Interviewer: The site features a phenylalanine on a helix of the target, a DUF721 domain-containing protein from Bacteroidota.

The target sequence is: MKSKPPKRSQKRRNFYGKANRDSLQPLGSAIDNFLKVNSMHSKMDEVEVILAWKEVFGDVINKKTRHLKLNPDGSLVATLNSGPLKEEFSLNKEKIVKMINDHLGRDVLLSVRIR

The starting 82-residue minibinder, our first parent sequence, is: DYIQRFQATPKEAWRYAQILMGLFPPPHKPAPKGAPPEEVARNFRLAYRNALRAAGSDQEFDVYVDDDDNVILDILVPDGQQ

Predicted structure:
């Protein structure tokens, strides 16, 4: 025997008094449609790159990251507030591009510039 | 009116909330990665509501966690919109 609807169904009775379609879709399709209708899909790449940078490099490096900007040409400008970090990252630009794109699962970055 | 239903794992819902908050910065603090499903759902609900407000949308929706710990988004769609 199926259990009662989830506890929150009582708070949503107006909502669930409407006809229900039986198609269950991935949440991503709702978000993609929202972004498409609102012309925000062009900014999504920058947000995803910024989030990937934060995950790939961890807290220590991110506290030393002052600014990130993704240009339309696929170049990422990373402004760092540590001279030694700037030097290390400048020597490893191709590795950084690969790390970010691998995290994203697609080729968003073409190059990195360290400032 | 009818309901469209969308589902995500807590990990996916957390990521989509982060994307929405990046595009439409809210006043609230984001949920940490790996947060419990109910906290992830609450965070997503706030991020989505904020995004709708910024876009000028009056879309009616609900967000909750189902019995399998998936995050559910239900959107109310008026029949008169073709």
């Amino acid at each position: 025997m199926k259990s009662k609807p989830p506890k929150r169904s009582q708070k949503r009775r107006n909502f669930y008094g409407k006809a229900n379609r039986d198609s269950l879709q991935p949440l991503g399709s709702a978000i993609d449609n929202f972004l498409k209708v609102n012309s925000m899909h062009s900014k999504m790449d920058e947000v995803e790159v910024i989030l990937a940078w934060k995950e790939v490099f961890g807290d220590v490096i991110n506290k030393k990251t002052r600014h990130l900007k993704l240009n339309p040409d696929g170049s990422l400008v990373a402004t760092l507030n540590s001279g030694p970090l700037k030097e290390e990252f400048s020597l490893n630009k191709e590795k950084i591009v690969k790390m970010i794109n691998d995290h994203l699962g697609r080729d968003v970055l073409l190059s990195v510039r360290i400032r | 009116d009818y309901i469209q239903r969308f589902q995500a794992t807590p990990k996916e819902a957390w990521r989509y909330a982060q994307i929405l908050m990046g595009l439409f910065p809210p006043p609230h603090k984001p949920a940490p990665k790996g947060a419990p499903p109910e906290e992830v759902a609450r965070n997503f609900r706030l991020a989505y509501r904020n995004a709708l407000r910024a876009a000028g949308s009056d879309q009616e929706f609900d967000v909750y966690v189902d019995d399998d710990d998936n995050v559910i988004l239900d959107i109310l769609v008026p029949d008169g919109q073709q």

Designer: That is target Phe34. All structures and outcomes here come from computation, not experiment.

Interviewer: Substitutions are always in the binder, and the residues they touch are the target's. Take glycine in place of Leu20, arginine of Lys33, tyrosine of Leu52 and alanine of Asp74. Leu20 touches Ile31 and Phe34, Lys33 pairs with Glu55, Leu52 meets Phe34, and Asp74 touches Phe15 and hydrogen-bonds to Tyr16. Is binding weaker?

Designer: Yes, it is predicted to be weaker. The pose shifts, Gly20 loses the packing and Ala74 the hydrogen bond. Either loss could matter.

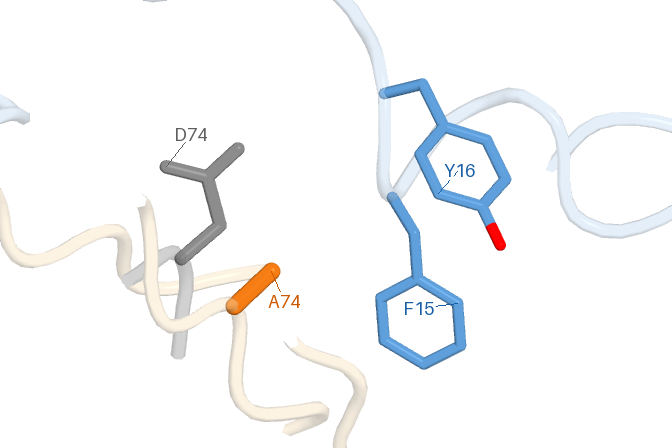
Alanine in place of Asp74 near target Phe15 and Tyr16, with old side chains gray, new ones orange and target residues blue. Each close-up shows one of several predicted models, with close polar atoms joined by dashes; a bond that most other predictions lack is treated as absent in the text.

Interviewer: With glycine in place of Pro26 and tyrosine of Asp67, loop residues with little or no contact, does affinity rise or fall?

Designer: Neither, by prediction. Both replacements lack steady contacts.

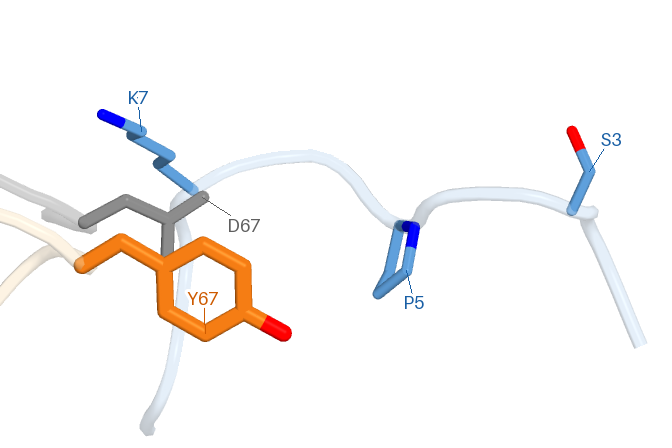
Tyrosine in place of Asp67, with target Ser3, Pro5 and Lys7.

Interviewer: Now tyrosine in place of Phe6, arginine of Gln7, glutamate of Met21 and phenylalanine of Tyr48. Phe6 covers Gln25 through Leu27 and Ala30, Gln7 backbone-bonds to Gln25 and Leu27, Tyr48 touches Ile31, and Met21 nothing. Is the complex more or less stable?

Designer: About equally stable in the model. Tyr6 adds Ser29 and Phe48 adds Phe34. Arg7 keeps the strand pairing, which uses main-chain atoms.

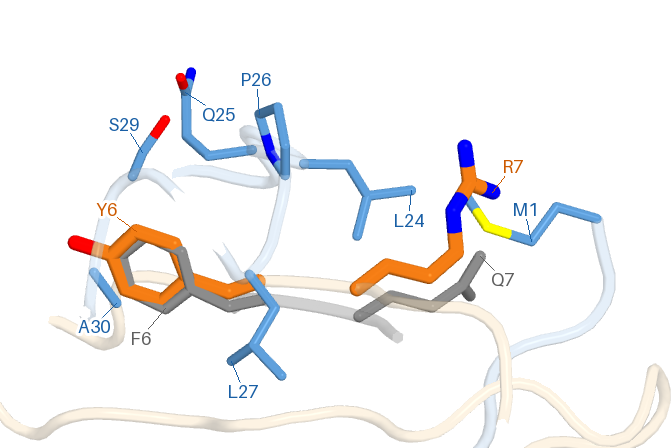
Tyrosine in place of Phe6 and arginine of Gln7, along target Leu24 to Leu27.

Interviewer: Try leucine in place of Ala8, alanine of Leu20, isoleucine of Leu52 and aspartate of Glu60. The originals touch Leu27, Ile31 and Phe34, Phe34, and Phe15, respectively. Is this a weaker binder?

Designer: Far weaker, by prediction, with no reliable pose. Crowding at position 8 or lost bulk at 20 is plausible, but untested separately.

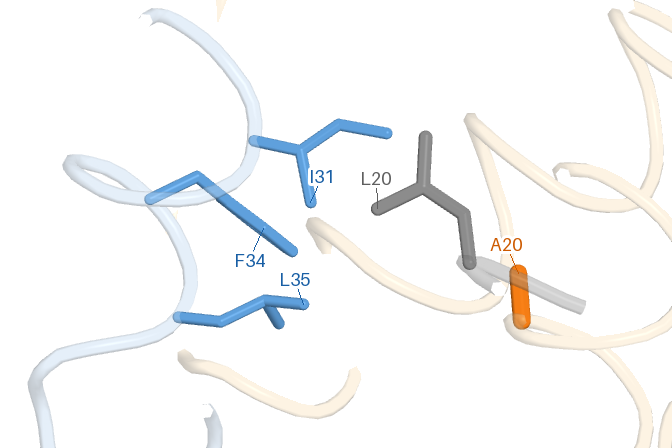
Alanine in place of Leu20, with target Ile31, Phe34 and Leu35.

Interviewer: Consider leucine in place of Gln7, arginine of Leu23, leucine of Phe24 and methionine of Phe61. Leu23 touches Leu35, Met40, Lys43 and Val47, Phe24 meets Phe34 and Met40, and Phe61 grazes Phe15. Is affinity lost or gained?

Designer: Predicted affinity falls. Leu7 retains the pairing, but Arg23 keeps only Lys43 and Leu24 loses contact. This greasy patch probably suits neither added charge nor reduced bulk.

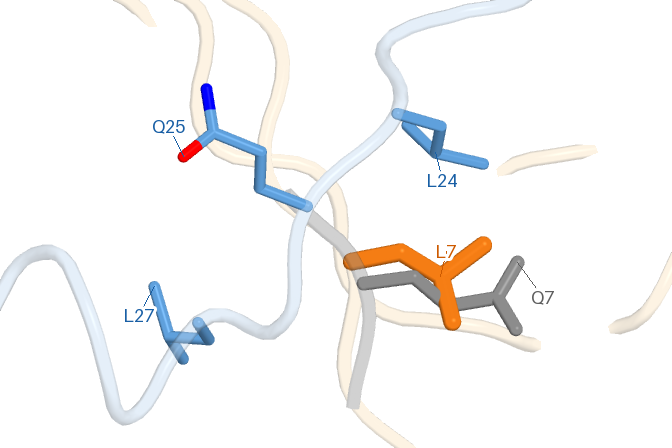
Leucine in place of Gln7, beside target Leu24, Gln25 and Leu27.

Interviewer: How stable is the complex with tyrosine in place of both Phe6, on the pairing strand, and Asp67, which brushes Ser3?

Designer: Modelled stability is similar, although Tyr6 reaches Ser29 and Tyr67 meets Lys4.

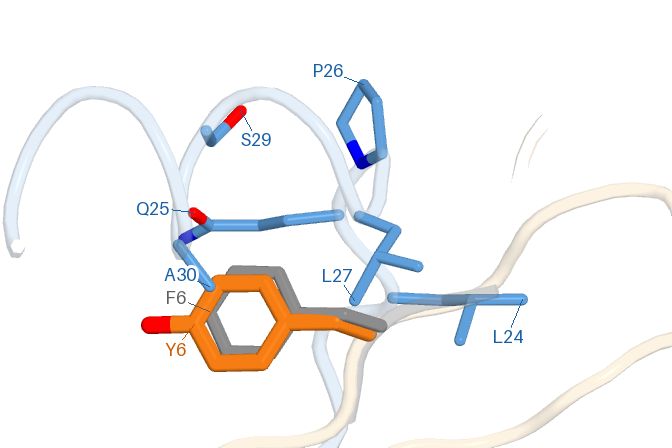
Tyrosine in place of Phe6, with target Pro26, Leu27 and Ser29.

Interviewer: Take tyrosine in place of Phe6 and arginine of Gln7 on that strand, plus valine of Ala41 and isoleucine of Val65, both off the interface. Does binding weaken?

Designer: No, predicted binding holds. Strand contacts persist, while binder Asp62 loses its salt bridge to Arg12, which seems dispensable.

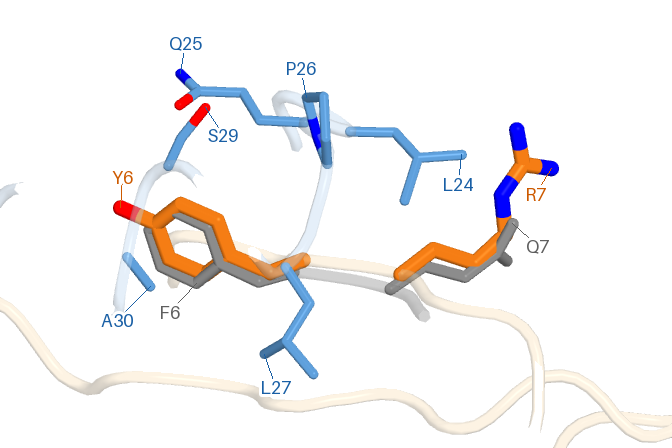
Tyrosine in place of Phe6 and arginine of Gln7, near target Gln25 and Leu27.

Interviewer: Next come arginine in place of Gln7, serine of Ala54, phenylalanine of Tyr64 and leucine of Val65. Tyr64 skims Arg12 and Tyr16, while Ala54 and Val65 touch nothing. Any gain or loss?

Designer: Neither is predicted. Phe64 meets Lys4, but contacts with that charged tail appear to add little.

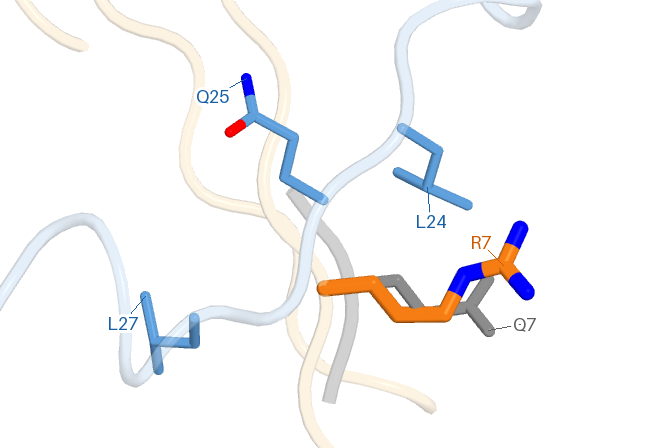
Arginine in place of Gln7, with target Leu24, Gln25 and Leu27.

Interviewer: With just leucine in place of Val65 and tyrosine of Asp67, both peripheral, does stability shift?

Designer: Computed stability stays level. Neither engages the target steadily.

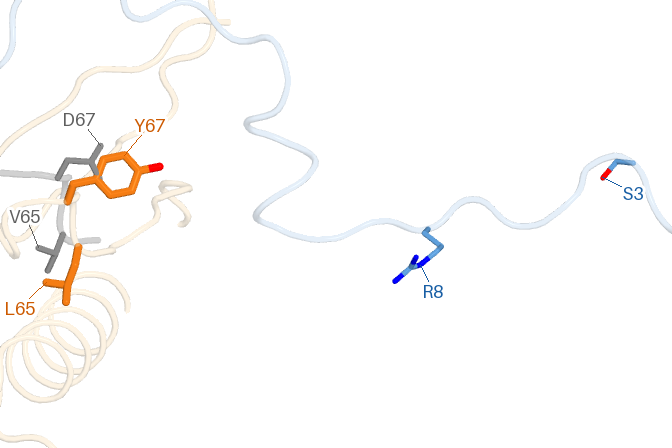
Leucine in place of Val65 and tyrosine of Asp67, with target Ser3 and Arg8.

Interviewer: Ile3 touches Phe15 and Tyr16 and backbone-bonds to Ala19 and Arg21, while Asp62 pairs with Arg12. Do phenylalanine in place of Ile3 and asparagine of Asp62 weaken binding?

Designer: No real change is expected. Phe3 packs against Phe15, Ala19 and Asn20, perhaps offsetting the lost Arg21 bond. The salt bridge again goes without evident cost.

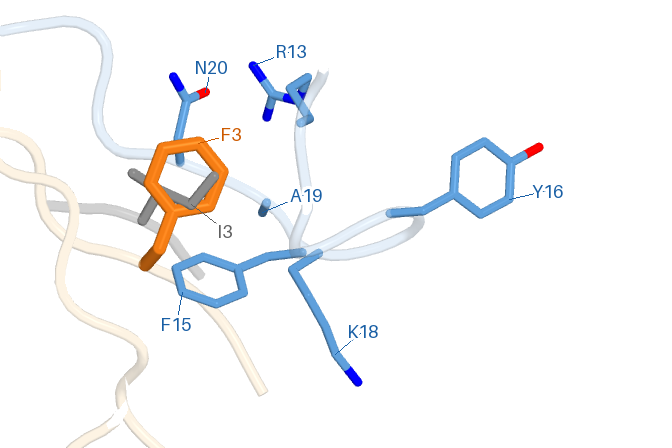
Phenylalanine in place of Ile3, among target Phe15, Ala19 and Asn20.

Interviewer: Try glutamine in place of Asp1, arginine of Tyr2, lysine of Arg5 and arginine of Gln7. Asp1 pairs with Lys18, Tyr2 touches Arg21, and the others flank Leu24. Does affinity rise or fall?

Designer: Neither, in the model. The first two positions disengage, but Lys5 and Arg7 preserve the backbone bonds, which probably matter more.

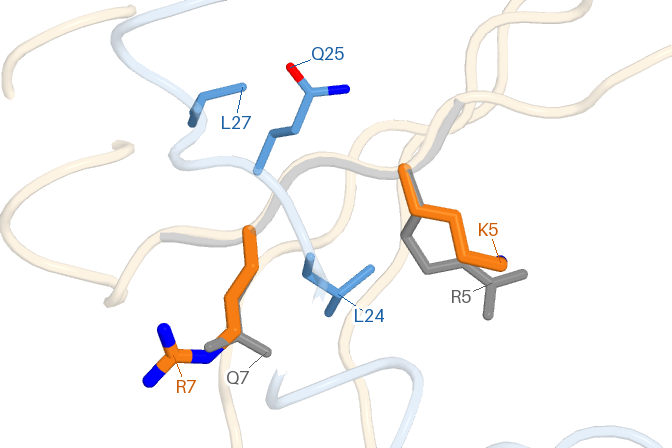
Lysine in place of Arg5 and arginine of Gln7 near target Leu24 and Gln25, with the old binder overlaid on the new pose.

Interviewer: Now phenylalanine in place of Tyr2, histidine of Phe6, alanine of Gly22 and glycine of Ala55. Gly22 grazes Val47 and Ala55 touches Phe34. More or less stable?

Designer: About equally stable, by prediction. Ala22 packs against Val47, while His6 loses Pro26 and Gly55 loses Phe34. Small effects may cancel.

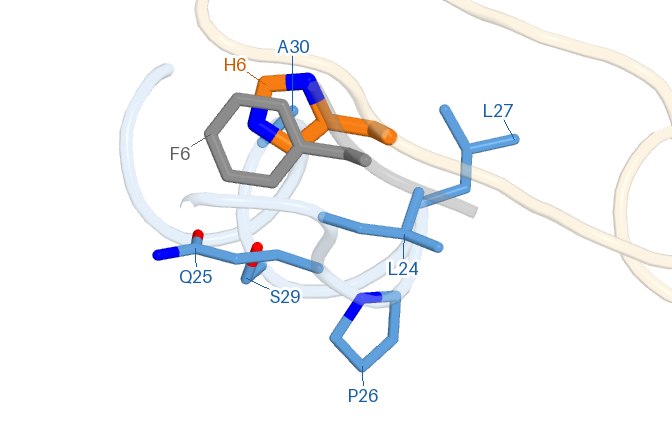
Histidine in place of Phe6, with target Gln25, Leu27 and Ala30.

Interviewer: Take phenylalanine in place of both Tyr2 and Leu76, threonine of Ile19 and alanine of Val65. Ile19 touches Met44 and Glu48, and Leu76 touches Phe15 and Lys18. Is binding weaker?

Designer: No, it is predicted to be similar. Phe76 keeps Phe15, while Thr19 only skims the target helix. The contacts don't explain that tolerance.

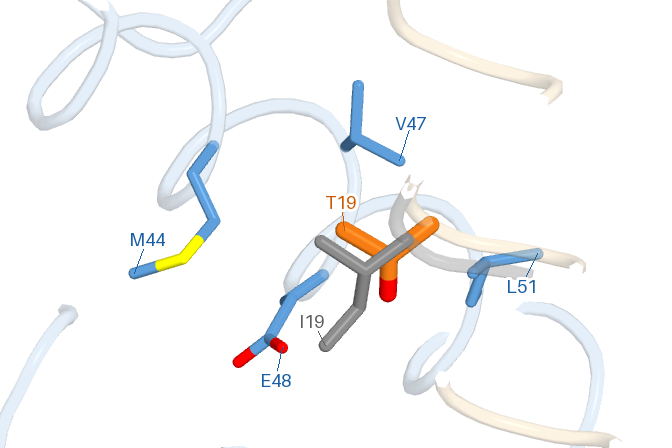
Threonine in place of Ile19, facing target Met44, Val47, Glu48 and Leu51.

Interviewer: With tyrosine in place of Phe6, over Leu27, and valine of Gly22, just short of packing against Val47, is affinity lost or gained?

Designer: Predicted affinity rises greatly, and this becomes the parent sequence. Tyr6 keeps the old contacts, while Val22 reaches Val47, Ile50 and Leu51. Mutants with Tyr6 or Ala22 were neutral, so I infer that valine fills a hydrophobic gap alanine cannot, though it is never tested alone.

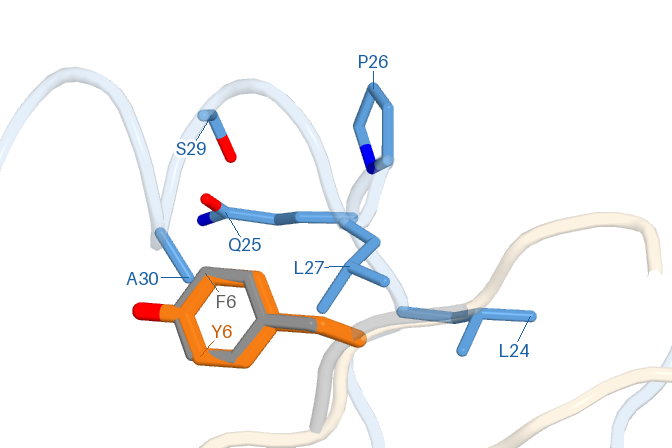
Tyrosine in place of Phe6, beside target Gln25, Pro26, Leu27 and Ala30.

Interviewer: Consider lysine in place of Arg5, arginine of both Gln7 and Val22, and glutamate of Lys33. The first two pair with the target strand, Val22 covers that hydrophobic trio, and Lys33 now lacks steady contact. More or less stable?

Designer: Far less stable in the model. Arg22 loses Ile50 and Leu51 and approaches the like-charged Lys54. That is a plausible cause, since Lys5 and Arg7 were tolerated before, but Glu33 may contribute.

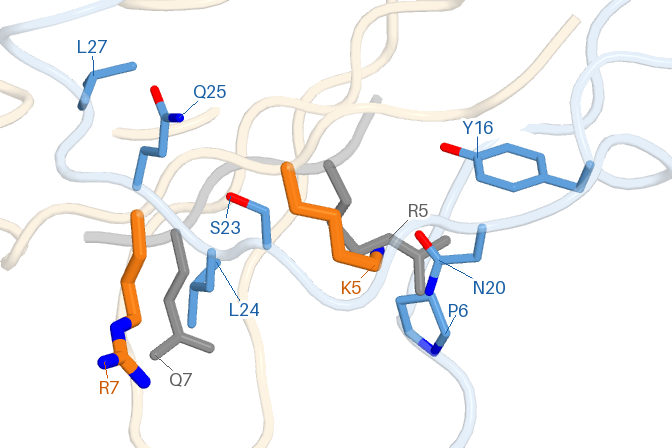
Lysine in place of Arg5 and arginine of Gln7, with target Asn20, Leu24 and Gln25.

Interviewer: Next are arginine in place of Gln7, tryptophan of Phe24, glutamine of Ser57 and tyrosine of Asp67. Phe24 touches Phe34 and Met40, while Ser57 and Asp67 are free. Does binding weaken?

Designer: No, it is predicted to strengthen, making this the parent sequence. Trp24 adds Leu35 and Asn38, and Gln57 touches Phe34 and hydrogen-bonds to Asn38. Fuller coverage around Phe34 probably helps, though their shares are unknown.

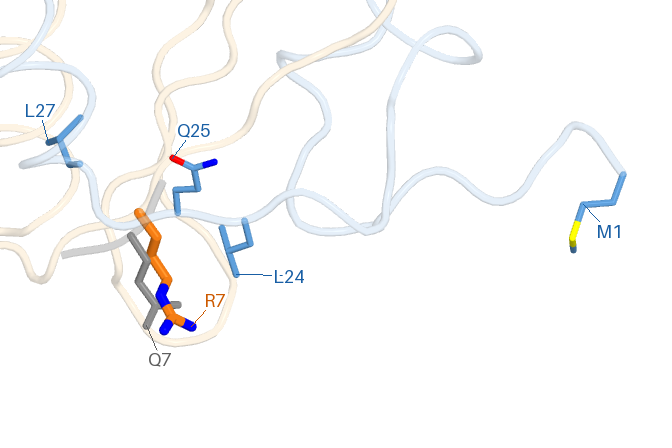
Arginine in place of Gln7, against target Leu24, Gln25 and Leu27.

Interviewer: Take threonine in place of Asp1, valine of both Ile3 and Ala8, and phenylalanine of Tyr64. Asp1 grazes Lys18, Ile3 touches Phe15, Lys18 and Ala19, Ala8 meets Leu27, and Tyr64 is free. Does affinity rise or fall?

Designer: Predicted affinity falls sharply. Val3 packs only against Phe15, and binder Arg7 loses its backbone bond to Leu27. Val8 may crowd the pairing, as leucine might have, but neither is isolated.

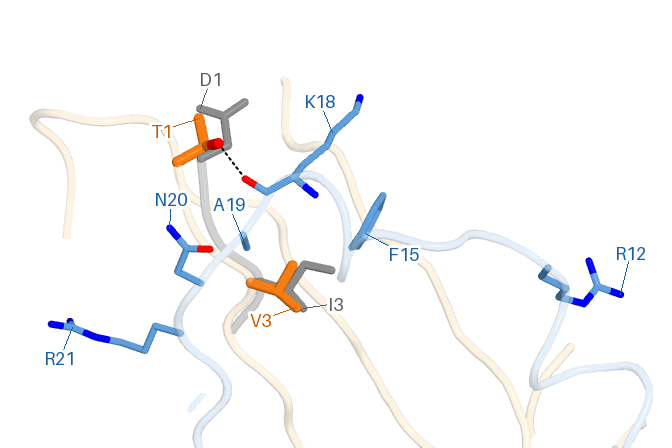
Valine in place of Ile3 and threonine of Asp1, near target Phe15, Lys18 and Ala19.

Interviewer: Which design comes out best?

Designer: The one carrying Tyr6, Arg7, Val22, Trp24, Gln57 and Tyr67, predicted to bind far better than the start: DYIQRYRATPKEAWRYAQILMVLWPPPHKPAPKGAPPEEVARNFRLAYRNALRAAGQDQEFDVYVDYDDNVILDILVPDGQQ

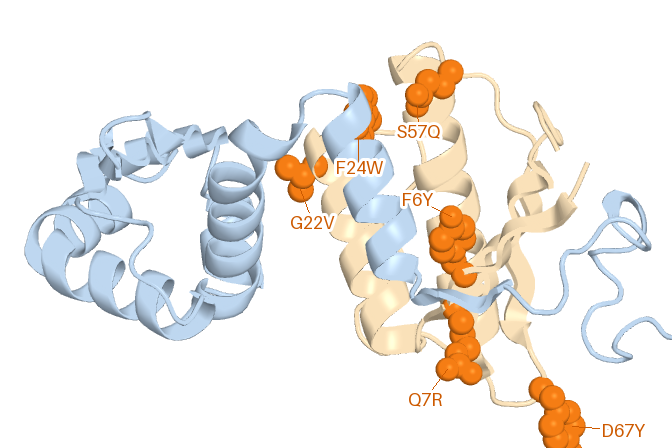
The final complex, with the target pale blue, the binder pale orange and side chains changed from the start as orange spheres.

Interviewer: What does this target want?

Designer: The predictions favor a binder strand whose positions 5 and 7 backbone-bond to target Gln25 and Leu27, with an aromatic ring at 6 and small alanine at 8. They favor hydrophobic side chains against the target helices: leucines at 20 and 23, valine at 22 facing Val47, Ile50 and Leu51, and tryptophan at 24 beside Phe34, with glutamine at 57 bonding to Asn38. Peripheral salt bridges seem optional. Judging from combined substitutions, avoid arginine at 22 or 23, smaller residues at 20 or 24, and extra bulk at 8.